# Recognition of an arginine-rich surface on a hemerythrin domain

An arginine projects from a helix of the hemerythrin domain-containing protein of a Fulvivirga species, with more arginines on one side and a hydrophobic patch on the other. Its charged tip can donate hydrogen bonds, while its long stem offers a surface for packing. This site was the target of a 65-residue minibinder, altered by successive substitutions to the best design so far. All structures and binding changes came from computational prediction, with nothing measured in the laboratory.

Target sequence: MRRHPSLIPLSRFHRSILFVALMVKKNAPAIQGYPTLLEDKTAYAFDFYNEKLKKHFEVEQQILFPQIAGKDQALDELIREMVQERVHLDNLFMKLQSRNVSEKQLNHLGNTLEKHIRKEERIFFQKIQQVFTSEELDQLKL

Starting binder: MLSLKELVKLFQASTDKKERKALHKELKKRSKEAKKKANEDYSDEVWEDFIYAEIFELNFKNEKF

Computed backbone of the complex, before any changes:
């Protein structure tokens, strides 16, 4: 599955998001220097959200989505779906601020985040590349 | 052929010095290949291998034998 050069920087960051999603799940691999305890995983996830993930979502929603909206009905539906899923994700991440979350809650966050990012790569970015020409995508300002 | 996820799991579980050295050599080779392929292919399978290549590199690549 190929990626247009204008979308590659976003797709590369999606790899970082998938890594974080893996590391906060119940069955995360034990890796030196990465959290294993629930409290440490919660802090790790919340810090990632505030330091990096929020900015990434803002770039996509404020800069990418307006440039691709309005051309294709199915793509516009996907945009709405992505936005709704992010409202849900934002709520899940905000619950981590208390540091009083269960392993089940954090695992659900990790699975939900993973599912969202894989949908973005497999379905949403693929649809963008089907709707727009390579020349149109060259013109994206990100 | 075993996935990078499976190879990392075997390496973490192994206590035999000879087996660990062999797994490490294979992981080093496979991780390099996975990172190169991930620049060209954005499929789920290639990305899972990339993630486990990153895990190997961050934690196990420089292990001494």
């Amino acid at each position: 599955m190929r990626r247009h050069p204008s979308l590659i920087p976003l797709s590369r960051f999606h790899r970082s998001i998938l890594f974080v999603a893996l590391m906060v799940k119940k069955n995360a691999p034990a890796i030196q220097g990465y959290p294993t305890l629930l409290e440490d995983k919660t802090a790790y996830a919340f810090d990632f959200y505030n330091e990096k993930l929020k900015k990434h979502f803002e770039v996509e929603q404020q800069i990418l989505f307006p440039q691709i909206a309005g051309k294709d009905q199915a793509l516009d539906e996907l945009i709405r779906e992505m936005v709704q899923e992010r409202v849900h994700l934002d709520n899940l991440f905000m619950k981590l601020q208390s540091r009083n979350v269960s392993e089940k809650q954090l695992n659900h966050l990790g699975n939900t985040l993973e599912k969202h990012i894989r949908k973005e790569e497999r379905i949403f970015f693929q649809k963008i590349q089907q709707v727009f020409t390579s020349e149109e995508l060259d013109q994206l300002k990100l | 052929m075993l996935s990078l996820k499976e190879l990392v799991k075997l390496f973490q579980a192994s206590t035999d010095k000879k087996e660990r050295k062999a797994l490490h050599k294979e992981l080093k080779k496979r991780s390099k290949e996975a990172k190169k392929k991930a620049n060209e292919d954005y499929s789920d399978e290639v990305w899972e291998d990339f993630i486990y290549a990153e895990i190997f590199e961050l934690n196990f690549k420089n292990e001494k034998f």

That arginine, Arg15, began with a hydrogen bond to the backbone of the binder's Ala38 and lay against Trp47 and Phe50 of the binder's third helix. This helix ran from the target's Arg118 and Arg122, past Leu18 and Phe19, to a target loop bearing Ile31 and Tyr34.

## The third helix and the loop before it

The first design combined Asp44Glu and Ile51Phe, and its predicted binding was impaired. In the starting binder, Asp44 formed salt bridges with the target's Arg118 and Arg122, and Ile51 rested on target Leu18. The variant could not be placed reliably, so there were no new contacts to show whether the longer acid or the bulkier ring was responsible. Neither was kept.

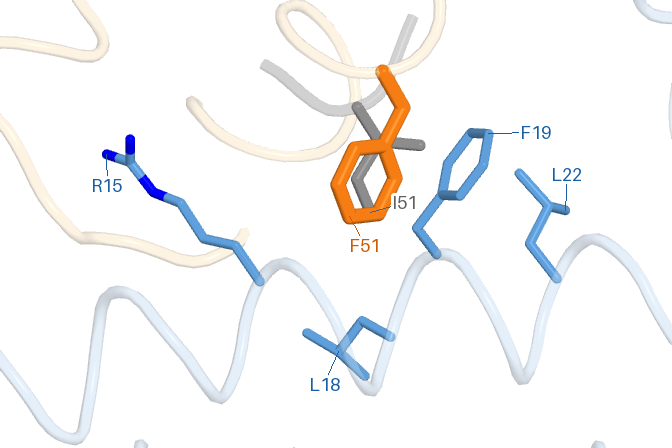
Ile51Phe, with the old side chain in gray, the new one in orange, and target residues Arg15, Leu18, Phe19 and Leu22 in blue. Only one of the repeated predictions is pictured each time, with dashes for its possible hydrogen bonds; some don't hold up in repeat predictions, and the text doesn't count them.

With Ile51Leu alone in the sequence, predicted affinity was higher. Isoleucine had touched the target's Leu18, whereas leucine reached both Leu18 and Phe19. Elsewhere, binder Glu48 gained a salt bridge to target Arg118, and binder Ile55 met target Pro29. Leucine branches farther from the backbone and is well suited to helices, which may have given a better fit to the hydrophobic patch. This became the best design so far.

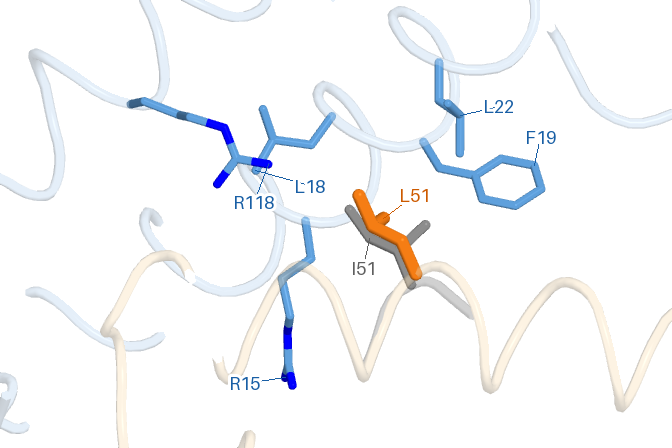
Ile51Leu among target residues Arg15, Leu18, Phe19, Leu22 and Arg118.

The design pairing Tyr42Pro with Glu54Lys was modelled as probably a better binder. In the binder's loop, Tyr42 had lain against the target's Arg3 and Ser11 and shared a backbone hydrogen bond with Met1; proline retained only the Arg3 contact. Nearby, binder Asp41 lost its bond to target Met1, but binder Glu40 gained a salt bridge to target Arg2 and a backbone hydrogen bond with Arg3. Lys54 lay on target Phe19, as the glutamate had. A stiffer loop may have favored this new arrangement, although the two effects were not separated. Both substitutions were carried forward.

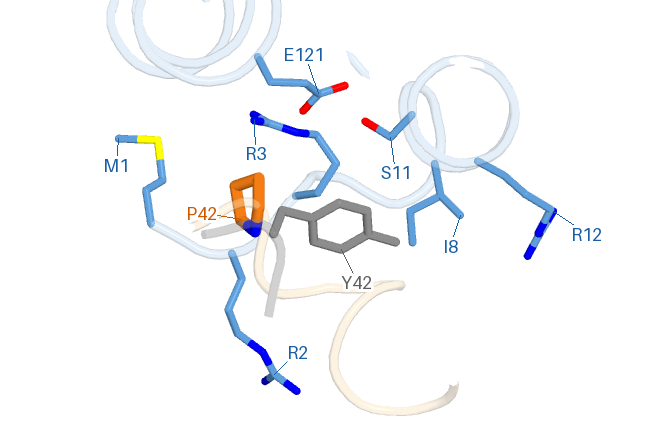
Tyr42Pro near target residues Met1, Arg2, Arg3 and Ser11.

When introduced into this binder, Asp44His impaired predicted binding. Histidine leaned on the target's Arg118 but replaced neither of the aspartate's salt bridges to Arg118 and Arg122, and contacts with the target's Ile31 and Gln32 also lapsed. A mostly neutral ring was probably a poor partner for the paired positive charges, and Asp44 stayed.

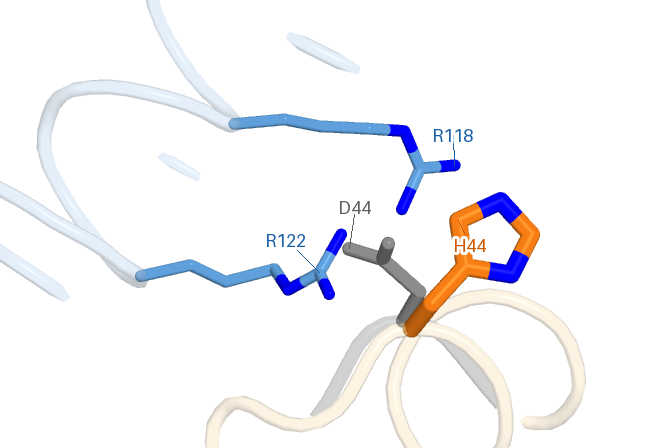
Asp44His beside target residues Arg118 and Arg122.

In computed binding, the design with Asn39Ser and Pro42Ser was greatly impaired. Asn39, near the end of the binder's second helix, had hydrogen-bonded to target Arg15, while Pro42 had touched target Arg3. No dependable model of the new complex emerged. A shorter reach and a looser loop were both possible causes, and the pair was discarded.

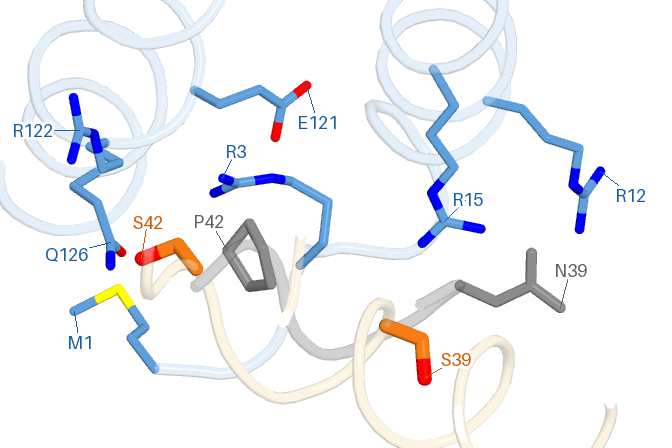
Asn39Ser and Pro42Ser, with target residues including Arg3, Arg12 and Arg15.

## Around the target's Arg15 and Arg118

Once Trp47Gln was in the sequence, expected affinity was about the same. The tryptophan had spread across the target's Ser11, His14, Arg15, Leu18 and Glu121, of which glutamine touched only Arg15. However, binder Asn39 now met target Ile8, and binder Leu51 and Tyr52 reached target Leu22. These gains may have offset the loss of the large ring. With no clear advantage to the change, Trp47 remained.

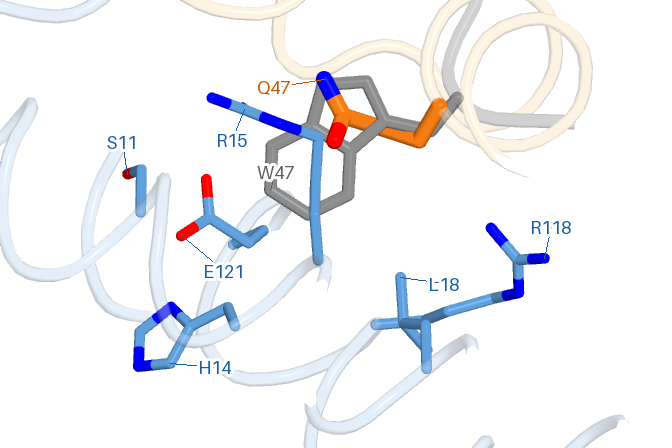
Trp47Gln among target residues Ser11, His14, Arg15, Leu18 and Glu121.

Asn39Asp was assessed as likely to give a better binder in the prediction. The amide had offered a hydrogen bond to target Arg15; the carboxylate formed salt bridges with both Arg12 and Arg15 and fitted against the target's Ile8 and Arg12. Because the two side chains are nearly the same shape, negative charge between the arginines was the likeliest explanation. Asp39 joined the best design so far.

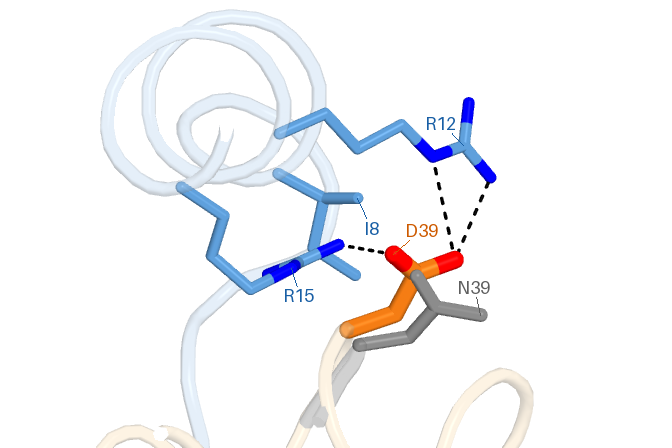
Asn39Asp beside target residues Ile8, Arg12 and Arg15.

Introduced next, Glu48Asn improved modelled binding. This position on the third helix exchanged a salt bridge with target Arg118 for a hydrogen bond, and binder Asp44 gained packing against the same arginine. Arg118 already had an acidic partner in Asp44, so a shorter, neutral neighbor may have let that pair settle more closely. Asn48 was retained.

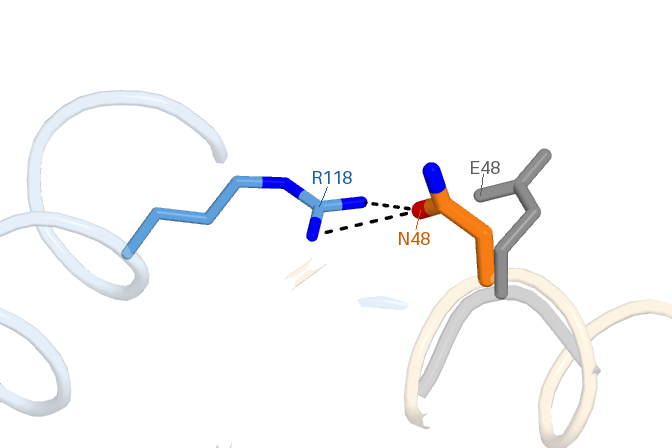
Glu48Asn beside target residue Arg118.

The Asp39Tyr design was severely impaired in predicted binding. Tyrosine still touched the target's Ile8 and hydrogen-bonded to Arg12, but the salt bridges were gone. The binder's Glu40 and Pro42 also lost their hold on the target's N-terminal Arg2 and Arg3. The large neutral ring appeared both to remove charge pairing and to disturb its neighbors, so Asp39 stayed.

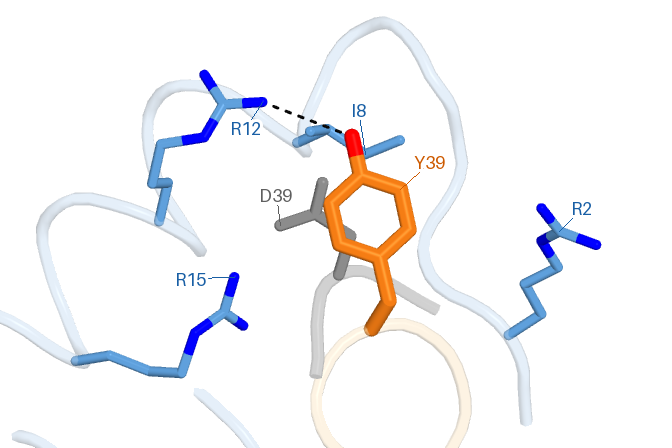
Asp39Tyr with target residues Arg2, Ile8, Arg12 and Arg15.

With Pro42Asp in the loop, computed affinity was much lower. Where proline had simply rested on target Arg3, aspartate made a salt bridge to it and a backbone hydrogen bond to target Arg122. It also came close to the negative charge of target Glu121, and binder Asp44 lost its grip on Arg118. Repulsion, perhaps with the loss of proline's rigidity, seemed to outweigh the new bonds. Pro42 was kept.

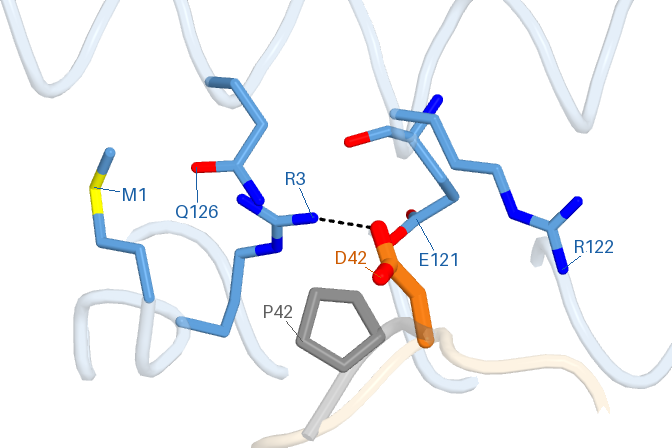
Pro42Asp near target residues Arg3, Glu121 and Arg122.

## Along the target's Leu18 and Phe19

Asp44Trp together with Lys54Gly was predicted to make a far worse binder. Asp44 had paired with the target's Arg118 and Arg122, and Lys54 had covered target Phe19, but the variant gave no trustworthy bound structure. Lost charge pairing, added bulk or a helix weakened by glycine could each have contributed. Neither substitution was adopted.

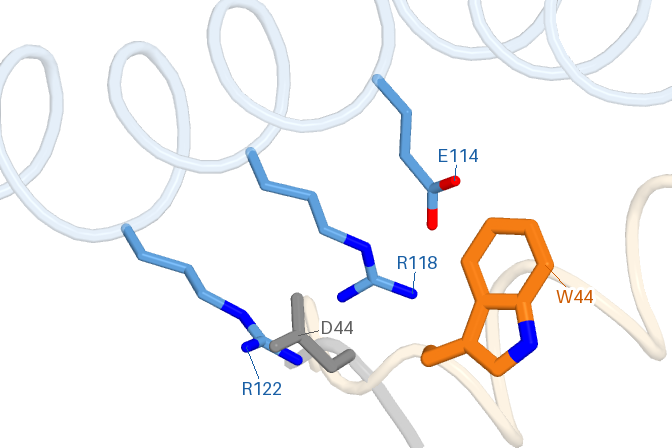
Asp44Trp with target residues Glu114, Arg118 and Arg122.

On its own, Lys54Ile had little effect on predicted binding. Isoleucine lay against target Phe19 as lysine had, although binder Leu58 lost contact with that ring. This suggested that lysine served through its hydrocarbon stem and that its positive charge was dispensable. The best design so far kept Lys54.

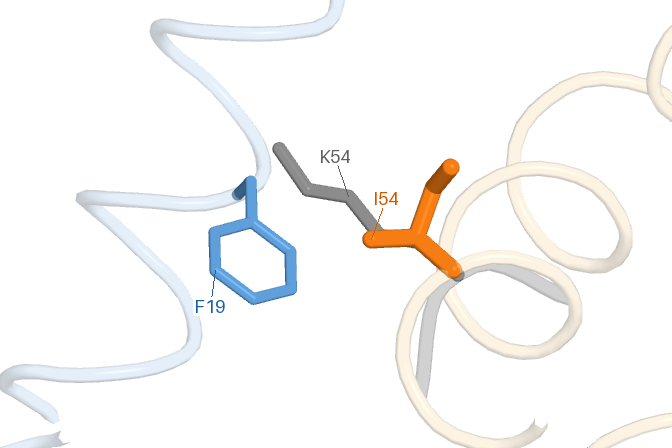
Lys54Ile beside target residue Phe19.

Modelled binding of the design carrying Trp47Val and Leu51Gly was heavily impaired. The original side chains had together covered the target helix from Ser11 to Phe19, and without them the binder found no convincing placement. Since glutamine had been tolerated at position 47, glycine was a natural suspect, but valine also favors helices less than glutamine does and could not be excluded. Both were dropped.

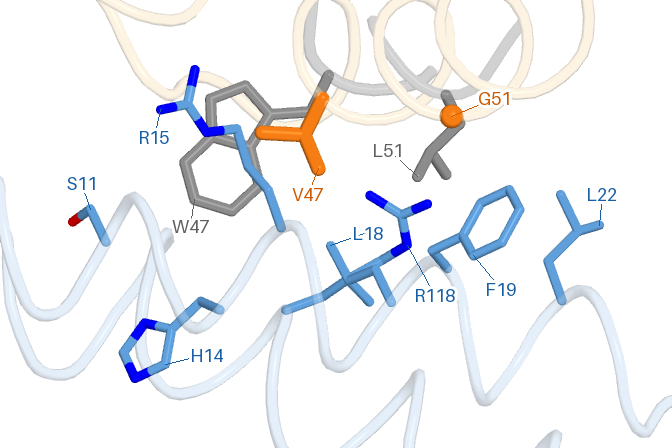
Trp47Val and Leu51Gly facing target residues Ser11, His14, Arg15, Leu18 and Phe19.

## The end of the second helix and the target's Ile31 loop

Once Asp39Trp and Asn59Ile were in the sequence, expected affinity was lower. Trp39 spread over the target's Arg3, Ile8, Ser11, Arg12 and Arg15, but could not supply the aspartate's salt bridges. At the far end of the interface, Asn59 had hydrogen-bonded to the backbone of target Ala30 and lain against Ile31, whereas isoleucine only grazed Ile31. Broader packing apparently failed to repay the lost polar bonds, though the cost could not be assigned to either site. The pair was rejected.

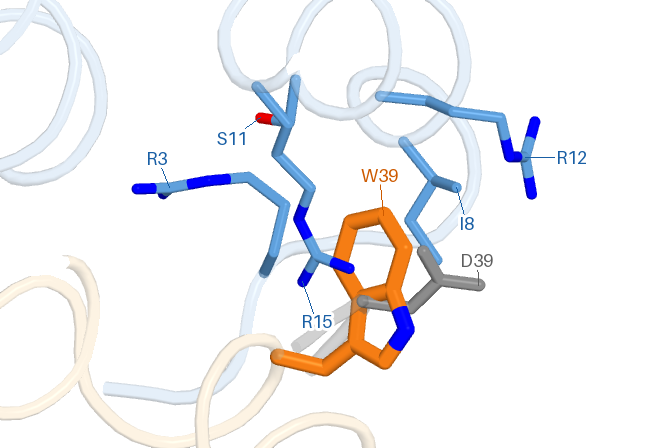
Asp39Trp among target residues Arg3, Ile8, Ser11, Arg12 and Arg15.

Lys54Tyr was modelled as probably a worse binder. Tyrosine preserved the contact with target Phe19, but binder Asn59 lost its hydrogen bond to the backbone of target Ala30. The rigid ring may have nudged the end of the helix in a way that lysine and isoleucine did not. Lys54 remained.

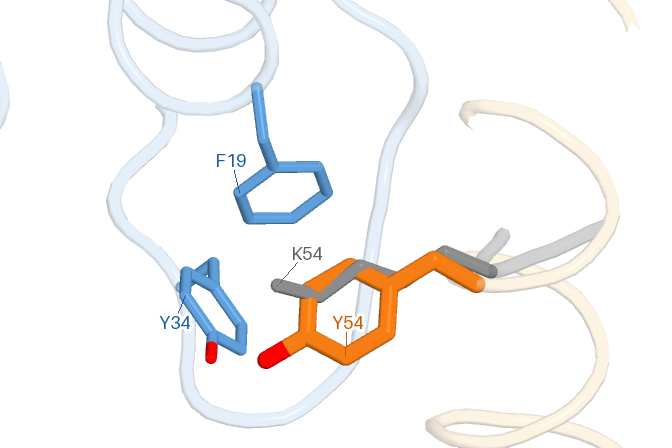
Lys54Tyr near target residues Phe19 and Tyr34.

When placed in the binder, Asp39Glu left predicted binding essentially unchanged. Glutamate gave up the aspartate's packing on the target's Ile8 and Arg12, yet maintained the salt bridges to Arg12 and Arg15. Charge therefore seemed to matter more here than exact length. Asp39 was carried on.

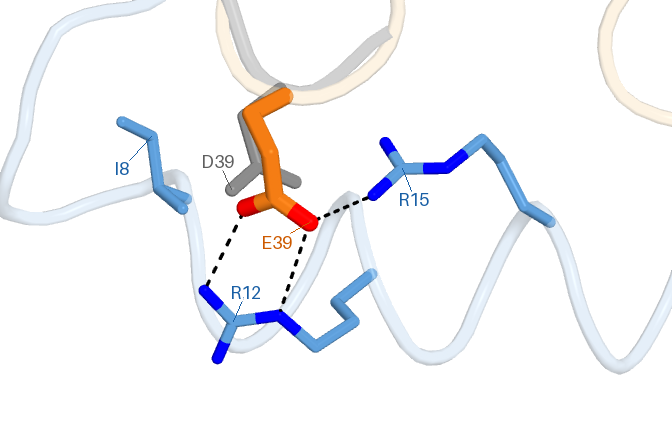
Asp39Glu beside target residues Ile8, Arg12 and Arg15.

For the Ala38Asn design, computed binding was sharply impaired. Asparagine kept the alanine's packing and backbone hydrogen bond with target Arg15 and even added a side-chain bond to it, while binder Asp39 lost its packing on target Arg12. These contacts did not explain so large a decline, though crowding beside Arg15 was one possibility. Ala38 stayed.

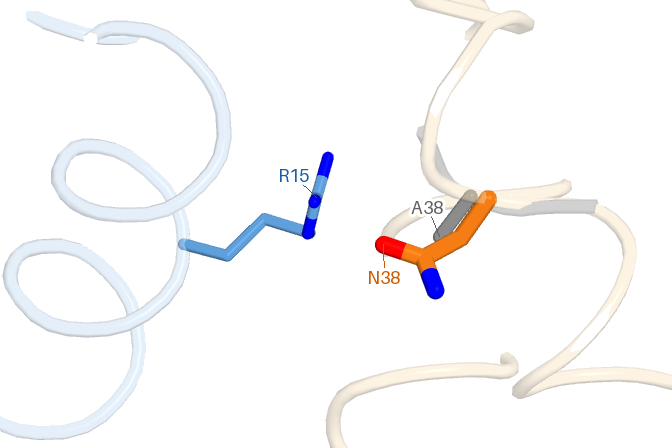
Ala38Asn beside target residue Arg15.

With His24Tyr and Ile55Leu together, predicted affinity was far lower. Position 24, in the binder's second helix, had no consistent target contact before or after. Leu55 kept the isoleucine's contacts with the target's Pro29 and Ile31 and added Phe19, but binder Asn59 again lost its bond to target Ala30. That loss hardly accounted for the size of the effect, and an influence of Tyr24 on the binder's own fold remained possible. Neither was kept.

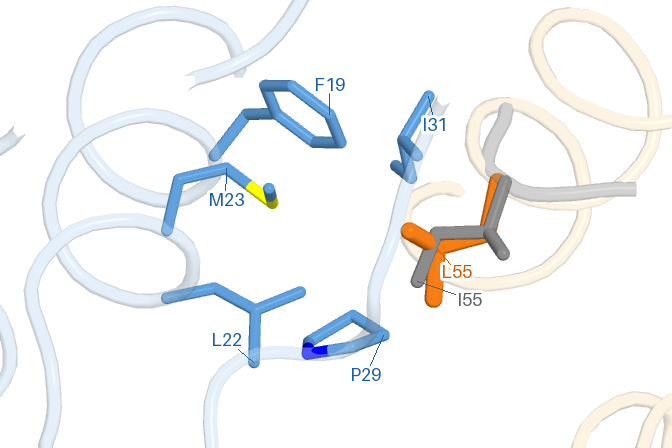
Ile55Leu among target residues Phe19, Leu22, Met23, Pro29 and Ile31.

Asp39Ser was predicted to give a weaker binder. Serine only brushed the target's Ile8 and Arg15, where aspartate had bridged Arg12 and Arg15. A small neutral residue thus seemed, like the larger ones, unable to stand in for the acid, and Asp39 was retained.

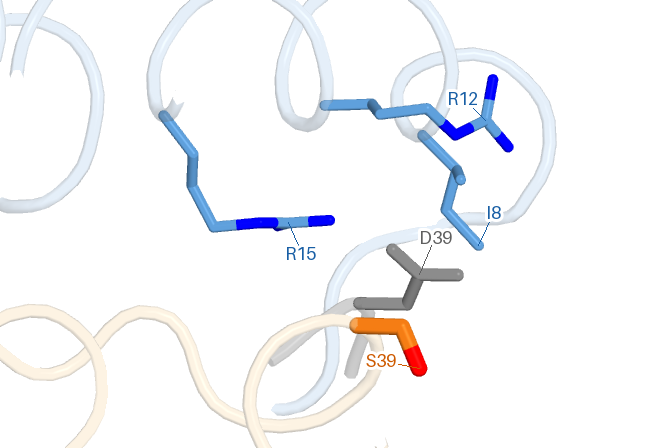
Asp39Ser beside target residues Ile8, Arg12 and Arg15.

## The interface as a whole

The best design overall was the one completed by Glu48Asn, which also carried Ile51Leu, Tyr42Pro, Glu54Lys and Asn39Asp. It was predicted to bind far better than the starting binder, with a confidently modelled interface.

Final binder: MLSLKELVKLFQASTDKKERKALHKELKKRSKEAKKKADEDPSDEVWNDFLYAKIFELNFKNEKF

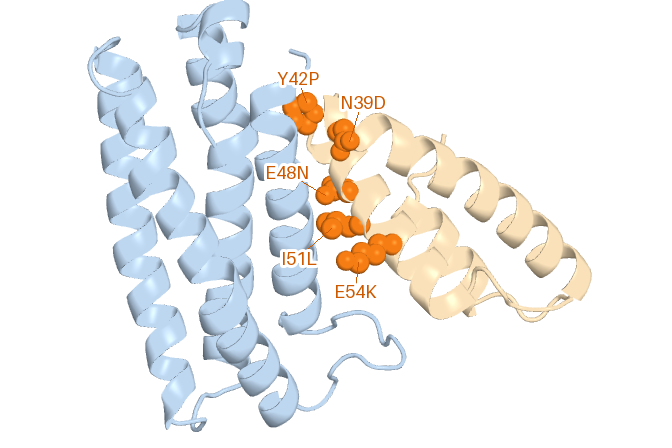
The whole final complex, with the target in pale blue, the binder in pale orange and the side chains that differ from the start as orange spheres.

The predictions favored a binder with acids at particular places: aspartate or glutamate at position 39, between the target's Arg12 and Arg15, and aspartate at 44, against the target's Arg118 and Arg122. Around these, they favored a small alanine at 38 and a proline at 42, with binder Glu40 holding the target's N terminus. Negative charge was not welcome everywhere, since neutral asparagine outperformed glutamate at 48 and an acid at 42, near target Glu121, fared very poorly.

Over the hydrophobic patch, the predictions preferred leucine at binder position 51, spanning the target's Leu18 and Phe19, and a nonaromatic hydrocarbon surface at 54, from lysine or isoleucine. The binder's Trp47 made broad contact but could give way to glutamine, while its Ile55, Leu58 and Asn59 held the target's Ile31 loop. The changes to avoid were neutral residues at 39 or 44, the larger asparagine at 38 and tyrosine at 54. On the weaker evidence of paired substitutions, the predictions also argued against glycine in the binder's third helix.